# Two helices of a minibinder against a ribbon-helix-helix antitoxin

The target is the antitoxin component of a toxin-antitoxin system from Actinomycetaceae, a ribbon-helix-helix domain protein. The binder is an 87-residue minibinder.

Target sequence: MLTYNELTRGGTMDRDSLYDAARQALSREGHEDGGPGFRLDCVDAVTRWVVAVAVEKAAATTLLDADIQGASTVEDLVDLADVQTQAADRRAGA

Starting binder sequence: SNELANVKLSEDDKEVLDRMGRALERQVISAVEAAVAALGGPGATEADLSPEEKAEVEAVRREETAKKEREFRENKRALLEFRLAQQ

The two are predicted to dock like this:
């Protein structure tokens, strides 16, 4: 029974799972060390979109095309997803 | 080997291509809307434009569409080439 720990951990969309999704997507695209500092602005457009879609699916959100194209690092992309899910939660809670 | 037509894309790959294509389509729409506003002022629609202005918007639409179609083909080719190399 881990309900208290799950509540505490799950309050932020579990950023570790977003980073895991990005890392797995990057690995599939041939980039083994896809951590938060990985430069998305230094890879081809296909890799950037593959990573972005993986993060969107993990966060259960849809990012703006411009935000995806403008993200410099994996962390930037995860930050965008995190902010967007928090905004959606605020609207639902209001 | 140049057998790109035989490369099998996963369902995730197809989803990515669809998303990229939709994003490029939205960019064409946005470029056309910007051209209409530049000619007819904020809030203008194509119906508000003179025949000469409509022709100019159509030229923008054609050029942007061709540009985005080339971009999509290049991205799809890049994906297929990478998937082929992974086999």
């Amino acid at each position: 029974m881990l309900t208290y720990n799950e509540l505490t951990r799950g309050g932020t969309m579990d950023r570790d799972s977003l980073y895991d999704a990005a890392r797995q997507a990057l690995s599939r695209e041939g980039h083994e060390d896809g951590g938060p500092g990985f430069r998305l602005d230094c890879v081809d457009a296909v890799t950037r979109w593959v990573v972005a879609v993986a993060v969107e699916k993990a966060a259960a959100t849809t990012l703006l095309d411009a935000d995806i194209q403008g993200a410099s690092t994996v962390e930037d992309l995860v930050d965008l997803a995190d902010v967007q899910t928090q905004a959606a939660d605020r609207r639902a809670g209001a | 080997s140049n057998e790109l037509a035989n490369v099998k894309l996963s369902e995730d790959d197809k989803e990515v291509l669809d998303r990229m294509g939709r994003a490029l389509e939205r960019q064409v729409i946005s470029a056309v809307e910007a051209a209409v506003a530049a000619l007819g002022g904020p809030g203008a629609t194509e119906a508000d434009l003179s025949p000469e202005e409509k022709a100019e918007v159509e030229a923008v639409r054609r050029e942007e569409t061709a540009k985005k179609e080339r971009e999509f083909r290049e991205n799809k080719r890049a994906l297929l080439e990478f998937r082929l190399a992974q086999q």

## The site and the starting contacts

The target's surface here mixes greasy and charged residues. W49, V50 and V53 form a nonpolar patch with V46 nearby, and around them lie the acids E29, D44, E56 and D65 and the bases R28 and K57.

The binder met this surface with two helices. On helix 2, V16, M20 and A23 packed on the W49 region, D12 and E15 paired with K57, and R19 and R26 reached the acids. On helix 3, L79 lay on V46, F82 and R83 met E29, and Q86 hydrogen-bonded to the backbone of R28.

All structures and outcomes below were computed; nobody measured binding. Each trial was compared with the template, the best design so far, and its mutations were kept only if it ranked higher.

## An arginine on each helix

The first trial was R19N. In the template, R19 packed on target W49 and V53, formed salt bridges with E56 and D65, and hydrogen-bonded to the backbone of L63.

The mutation was predicted to be severely harmful. The model gave no dependable placement for N19, so its contacts can't be read. A likely reason is that asparagine, short and uncharged, could not replace the two salt bridges.

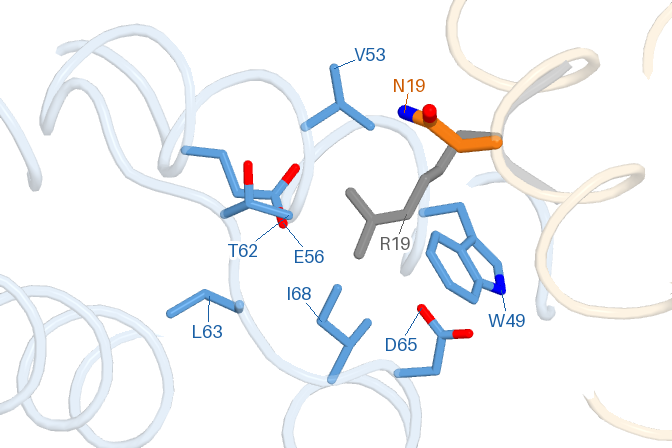
R19N laid onto the earlier design's pose, with the old side chain gray, the new one orange and target residues including W49, V53, E56 and D65 blue. These views use one predicted model apiece and draw its polar contacts as dashes; a bond that most other predictions lack is treated as absent in the text.

The next trial moved to helix 3 with R83Q. R83 had formed a salt bridge with target E29.

This too was predicted to be very harmful, and again the pose was too uncertain to interpret. Glutamine carries no charge, so the loss of the pairing with E29 probably mattered.

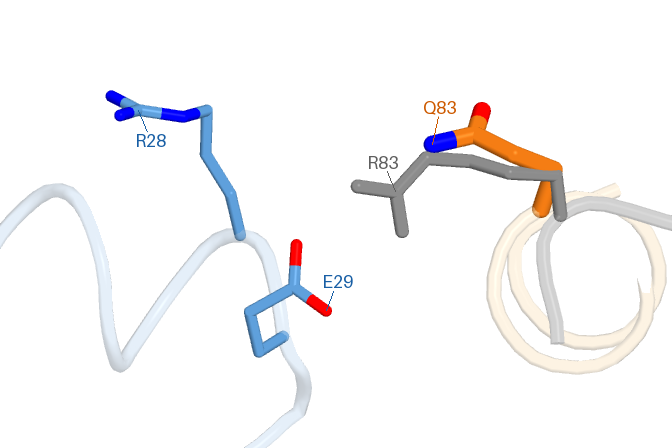
R83Q laid onto the earlier design's pose, with target R28 and E29.

## R26, A23 and the ends of helix 3

The third trial paired R26K with Q86V. R26 had a salt bridge with target D65, and Q86 a hydrogen bond to the backbone of R28.

Together they were predicted to be harmful, though not drastically so. K26 kept the salt bridge with D65, while V86 had no lasting contact with the target. That points towards position 86, where valine's nonpolar side chain cannot hydrogen-bond, but the pair was not separated.

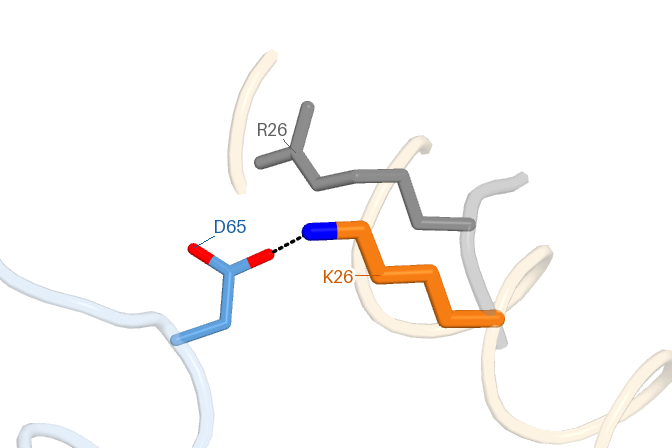
R26K beside target D65.

R26 came up again in the following trial, R26Q/N75G. N75, at the start of the helix 3 contact region, only grazed target A45 and V46.

The prediction was strongly harmful. Q26 lost its hold on D65 and G75 just brushed V46, even as M20 gained packing on A45 and V46. E15 also ended up near E56, acid against acid. The lost charge at position 26 may explain much of this, but the trial could not assign blame.

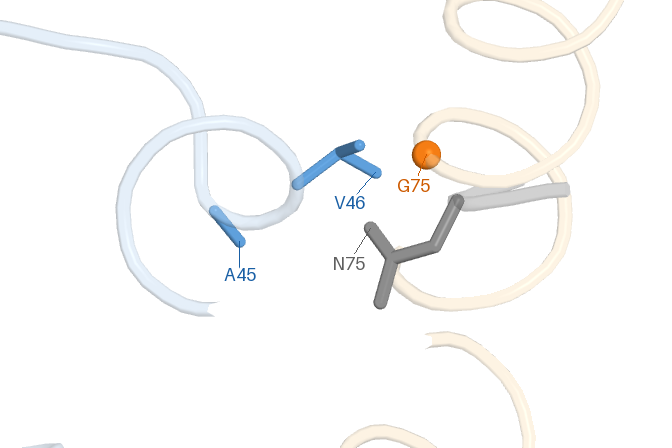
N75G near target A45 and V46.

Next came A23V/Q86N. A23 had packed on target W49, and Q86 still held the backbone of R28.

The pair was predicted to be harmful. V23 packed on both W49 and D65, and M20 picked up V46, yet N86 made no stable contact. Added packing evidently did not rescue the design; asparagine's shorter side chain may have cost it the hydrogen bond.

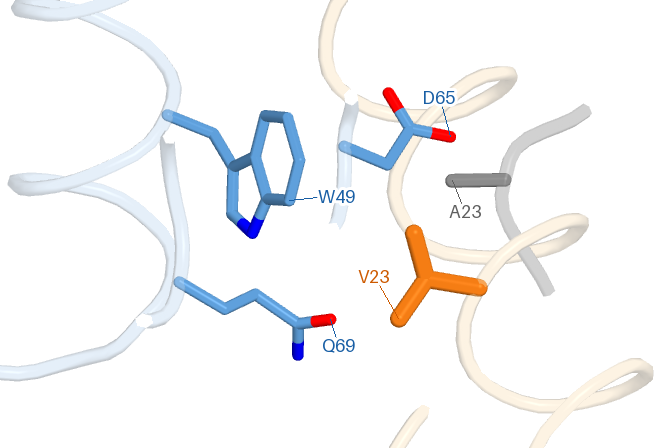
A23V near target W49, D65 and Q69.

## M20, and the helix 3 residues facing E29

This trial combined M20I with R83K. M20 had packed on target W49, and R83 was paired with E29.

The outcome was predicted to be very harmful. I20 packed on A45, V46 and W49, and F82 gained packing on R28, but V16 lost its packing on V53 and K83 had no steady partner. Keeping a positive charge at position 83 was apparently not enough when it failed to engage E29, though M20I may have contributed.

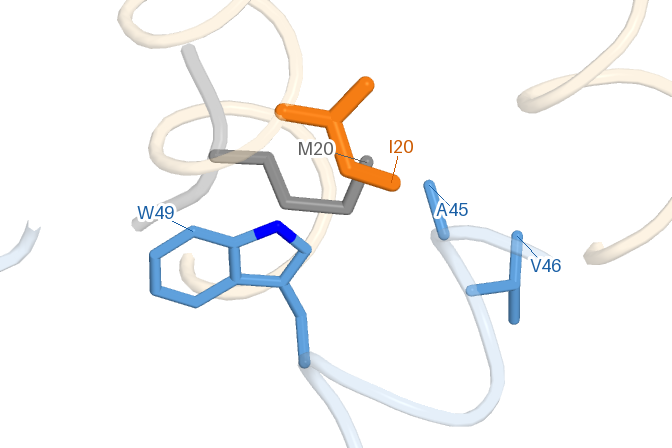
M20I near target A45, V46 and W49.

R83 was then changed alone, to tyrosine: R83Y. The residue at stake was again the partner of target E29.

It was predicted to be severely harmful, with no trustworthy pose for Y83. Tyrosine is large and aromatic but uncharged, so it could not restore the salt bridge, which is the likeliest problem.

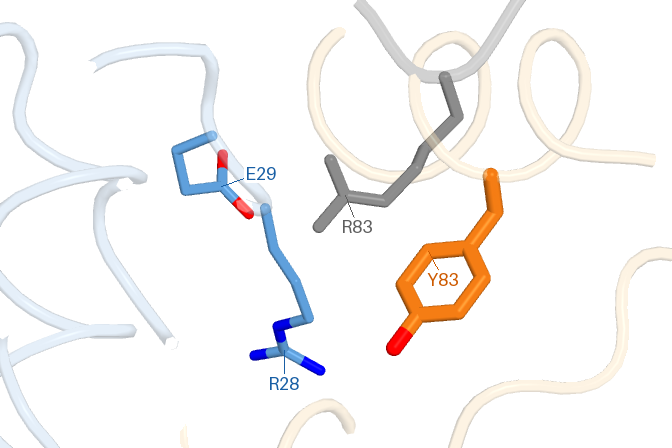
R83Y laid onto the earlier design's pose, with target R28 and E29.

One turn away, the next trial tested F82K. F82 had packed on target E29, an aromatic ring against an acid.

This mutation was predicted to be helpful, and K82 entered the template. It formed a salt bridge with D44, packed on V46 and hydrogen-bonded to T47. A long, positively charged side chain probably suited this acidic spot better than a ring did.

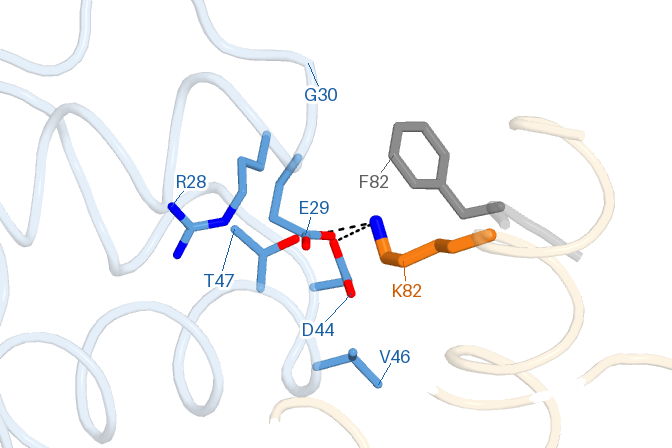
F82K near target residues including E29, D44, V46 and T47.

## The charged and greasy face of helix 2

With K82 in place, D12I/R19Y was tried. D12 had a salt bridge with target K57; R19 held E56, D65 and the backbone of L63 while packing on W49, V53 and E56.

The pair was predicted to be very harmful. I12 merely touched R28, and Y19 kept its packing on W49 and V53 but none of the polar contacts. Both mutations removed charge, which likely hurt, and their shares are unknown.

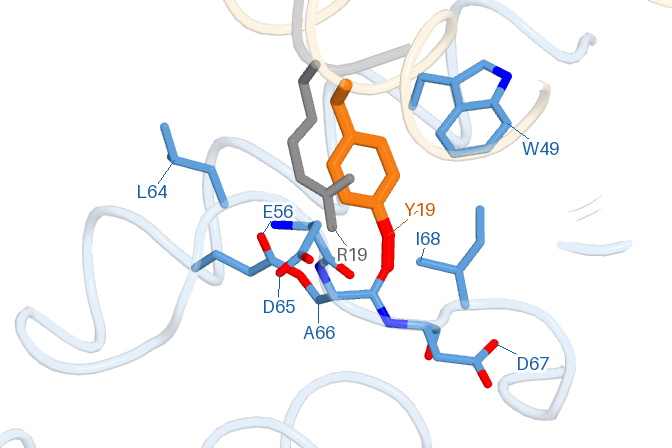
R19Y near target residues including W49, E56, D65 and I68.

V16Y/K82E came next. V16 had packed on target W49, V50 and V53, and K82 was the residue bound to D44, V46 and T47.

A large loss was predicted, and neither new side chain could be placed reliably. Glutamate at 82 would bring a negative charge towards D44, a plausible cause, but the bulkier Y16 could also be involved.

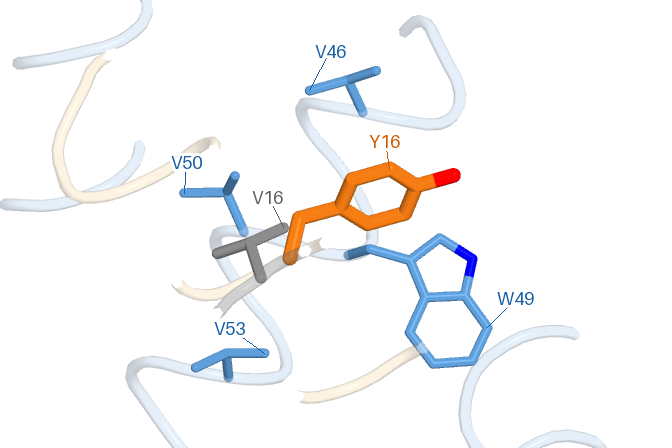
V16Y laid beside target V46, W49, V50 and V53.

## Q86 alone, then R19 with A78

Q86E tested position 86 by itself. Q86 had hydrogen-bonded to the backbone of target R28.

It was predicted to be harmful. E86 sat near E29, and R83 now sat near R28, so like charges faced each other in two places. Repulsion, along with the lost hydrogen bond, is a reasonable explanation.

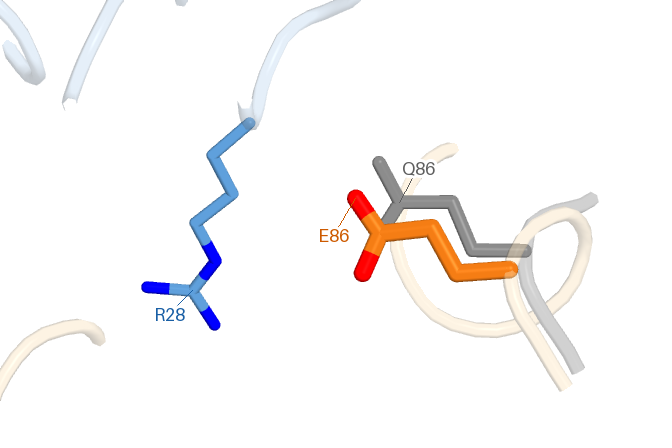
Q86E near target R28.

R19K/A78G followed. R19 had its full set of contacts, and A78 just reached target V46.

The pair was predicted to be strongly harmful. K19 kept W49, E56 and the backbone of L63 but lost D65 and V53. G78 touched nothing steadily, K82 lost its packing on V46, and R83 again lay close to R28. Lysine's charge alone seems not to have replaced all that arginine did, though A78G clouds the point.

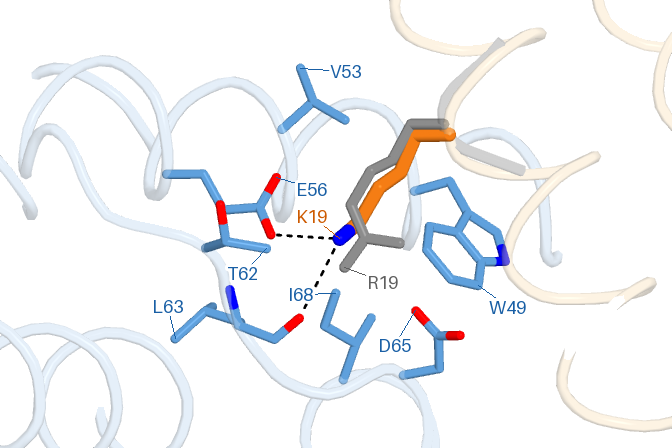
R19K near target residues including W49, V53, E56 and D65.

## The helix 3 surface over V46

Two neighbouring positions were changed together in N75L/A78V. Both N75 and A78 had made only slight contact with target V46, and N75 also with A45.

The pair was predicted to be helpful, and both mutations joined the template. L75 and V78 each packed on V46. Larger nonpolar side chains against a nonpolar residue probably explain the gain, but how it divides between them is unknown.

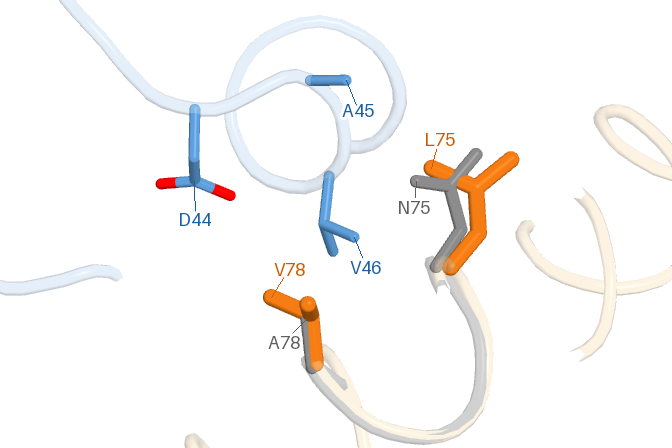
N75L and A78V near target D44, A45 and V46.

## K57, and R19 again

Back on helix 2, E15D shortened an acid. E15 had formed a salt bridge with target K57.

The mutation was predicted to be harmless, with no real change either way, so the template kept E15. D15 held the salt bridge and also packed on K57, and R19 added packing on E56. The preserved negative charge fits the neutral result.

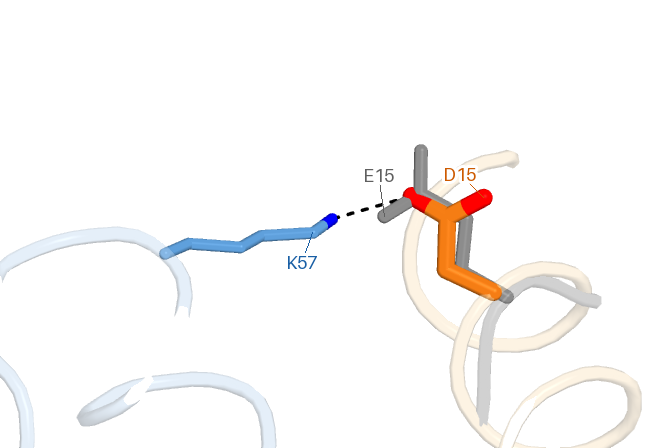
E15D beside target K57.

R19L/Q86F then changed both helices. R19 was bound to target E56, D65 and the backbone of L63 over W49 and V53; Q86 held the backbone of R28.

The prediction was severely harmful. L19 packed on W49, V53 and I68, and F86 just touched R28. Nonpolar packing was retained while the polar contacts vanished, which suggests that grease alone could not serve here.

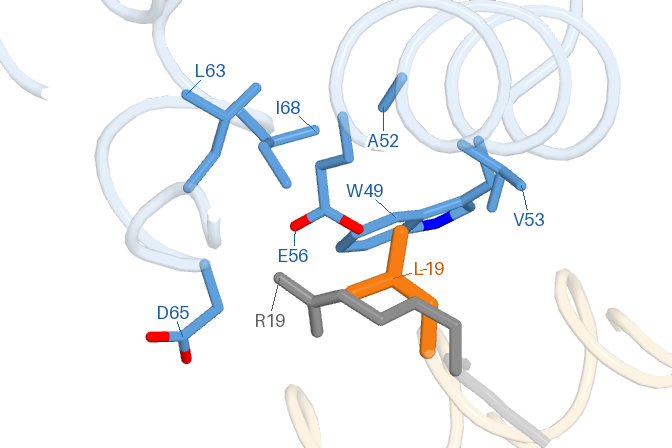
R19L near target residues including W49, V53, E56, D65 and I68.

In R19I/K82N, R19 was paired with another polar position: K82, with its links to target D44, V46 and T47.

This was also predicted to be very harmful. I19 packed on W49 and V53, N82 only skimmed its former partners, and A23 lost its contact with D65. Two positive charges had gone from an acidic surface, a likely cause that cannot be split between them.

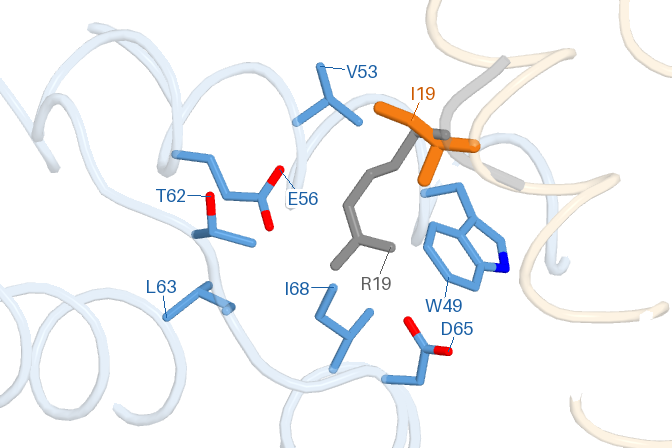
R19I near target residues including W49, V53, E56 and D65.

R19W/L79W put a tryptophan on each helix. R19 had the contacts already described, and L79 packed on target V46.

A large harmful effect was predicted, and the whole pose shifted. W19 packed on V53, E56 and K57 with a hydrogen bond to E56, and W79 packed on V46, W49 and V50. Meanwhile D12 lost K57, V16 lost W49, A23 lost D65, and D13 came close to E29. Two bulky rings may have pushed the helices out of register with their partners.

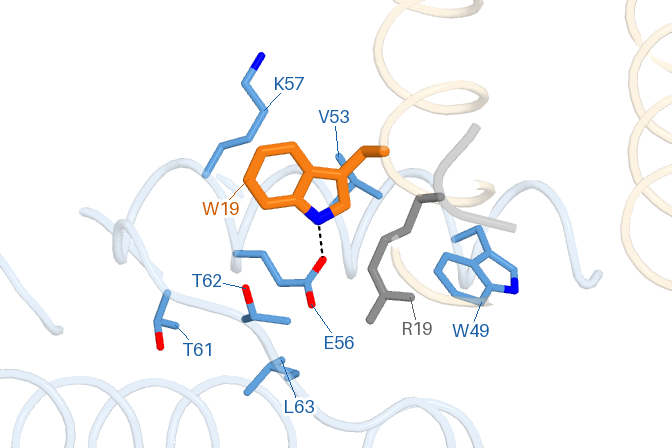
R19W near target residues including W49, V53, E56, K57 and L63.

## The finished interface

The best design carried F82K, N75L and A78V, and was predicted to bind much better than the start, with a confident interface.

Final binder sequence: SNELANVKLSEDDKEVLDRMGRALERQVISAVEAAVAALGGPGATEADLSPEEKAEVEAVRREETAKKEREFRELKRVLLEKRLAQQ

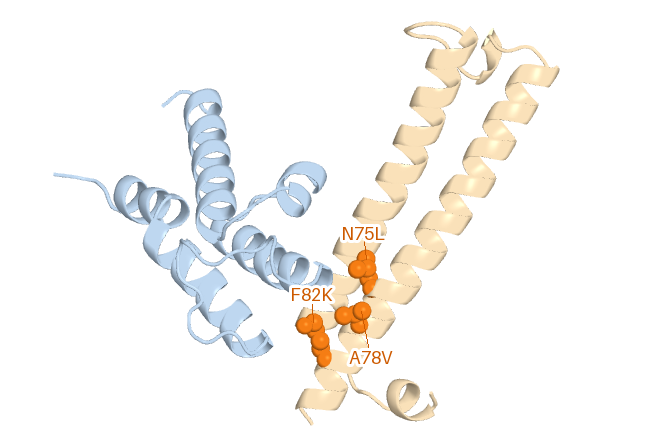
The whole final complex, with the target pale blue, the binder pale orange and the side chains that differ from the start as orange spheres.

## What this target wants from a binder

The predictions favor arginine at positions 19 and 83. At 19 it joins E56 and D65 while packing on W49 and V53; asparagine alone was very harmful, and no other replacement was tried without a second mutation. At 83, glutamine and tyrosine each failed alone, and lysine failed alongside M20I.

Position 82 favors lysine over phenylalanine, facing D44, V46 and T47. Position 86 favors glutamine: glutamate was harmful alone, and no pair that replaced Q86 did better.

Over V46, nonpolar side chains at 75 and 78 look favorable as a pair, beside L79. Near K57, position 15 wants an acid, and either length was tolerated. D12 also pairs with K57, but its replacement was tested only together with R19Y.

A positive charge at 26 seems sensible opposite D65, though it was never isolated. V16, M20 and A23 supply packing around W49, and their substitutes came only in harmful pairs, so their individual value remains open.

What to avoid, on these predictions, is trading the charged contacts for extra grease, or placing an acid near E29 or D44.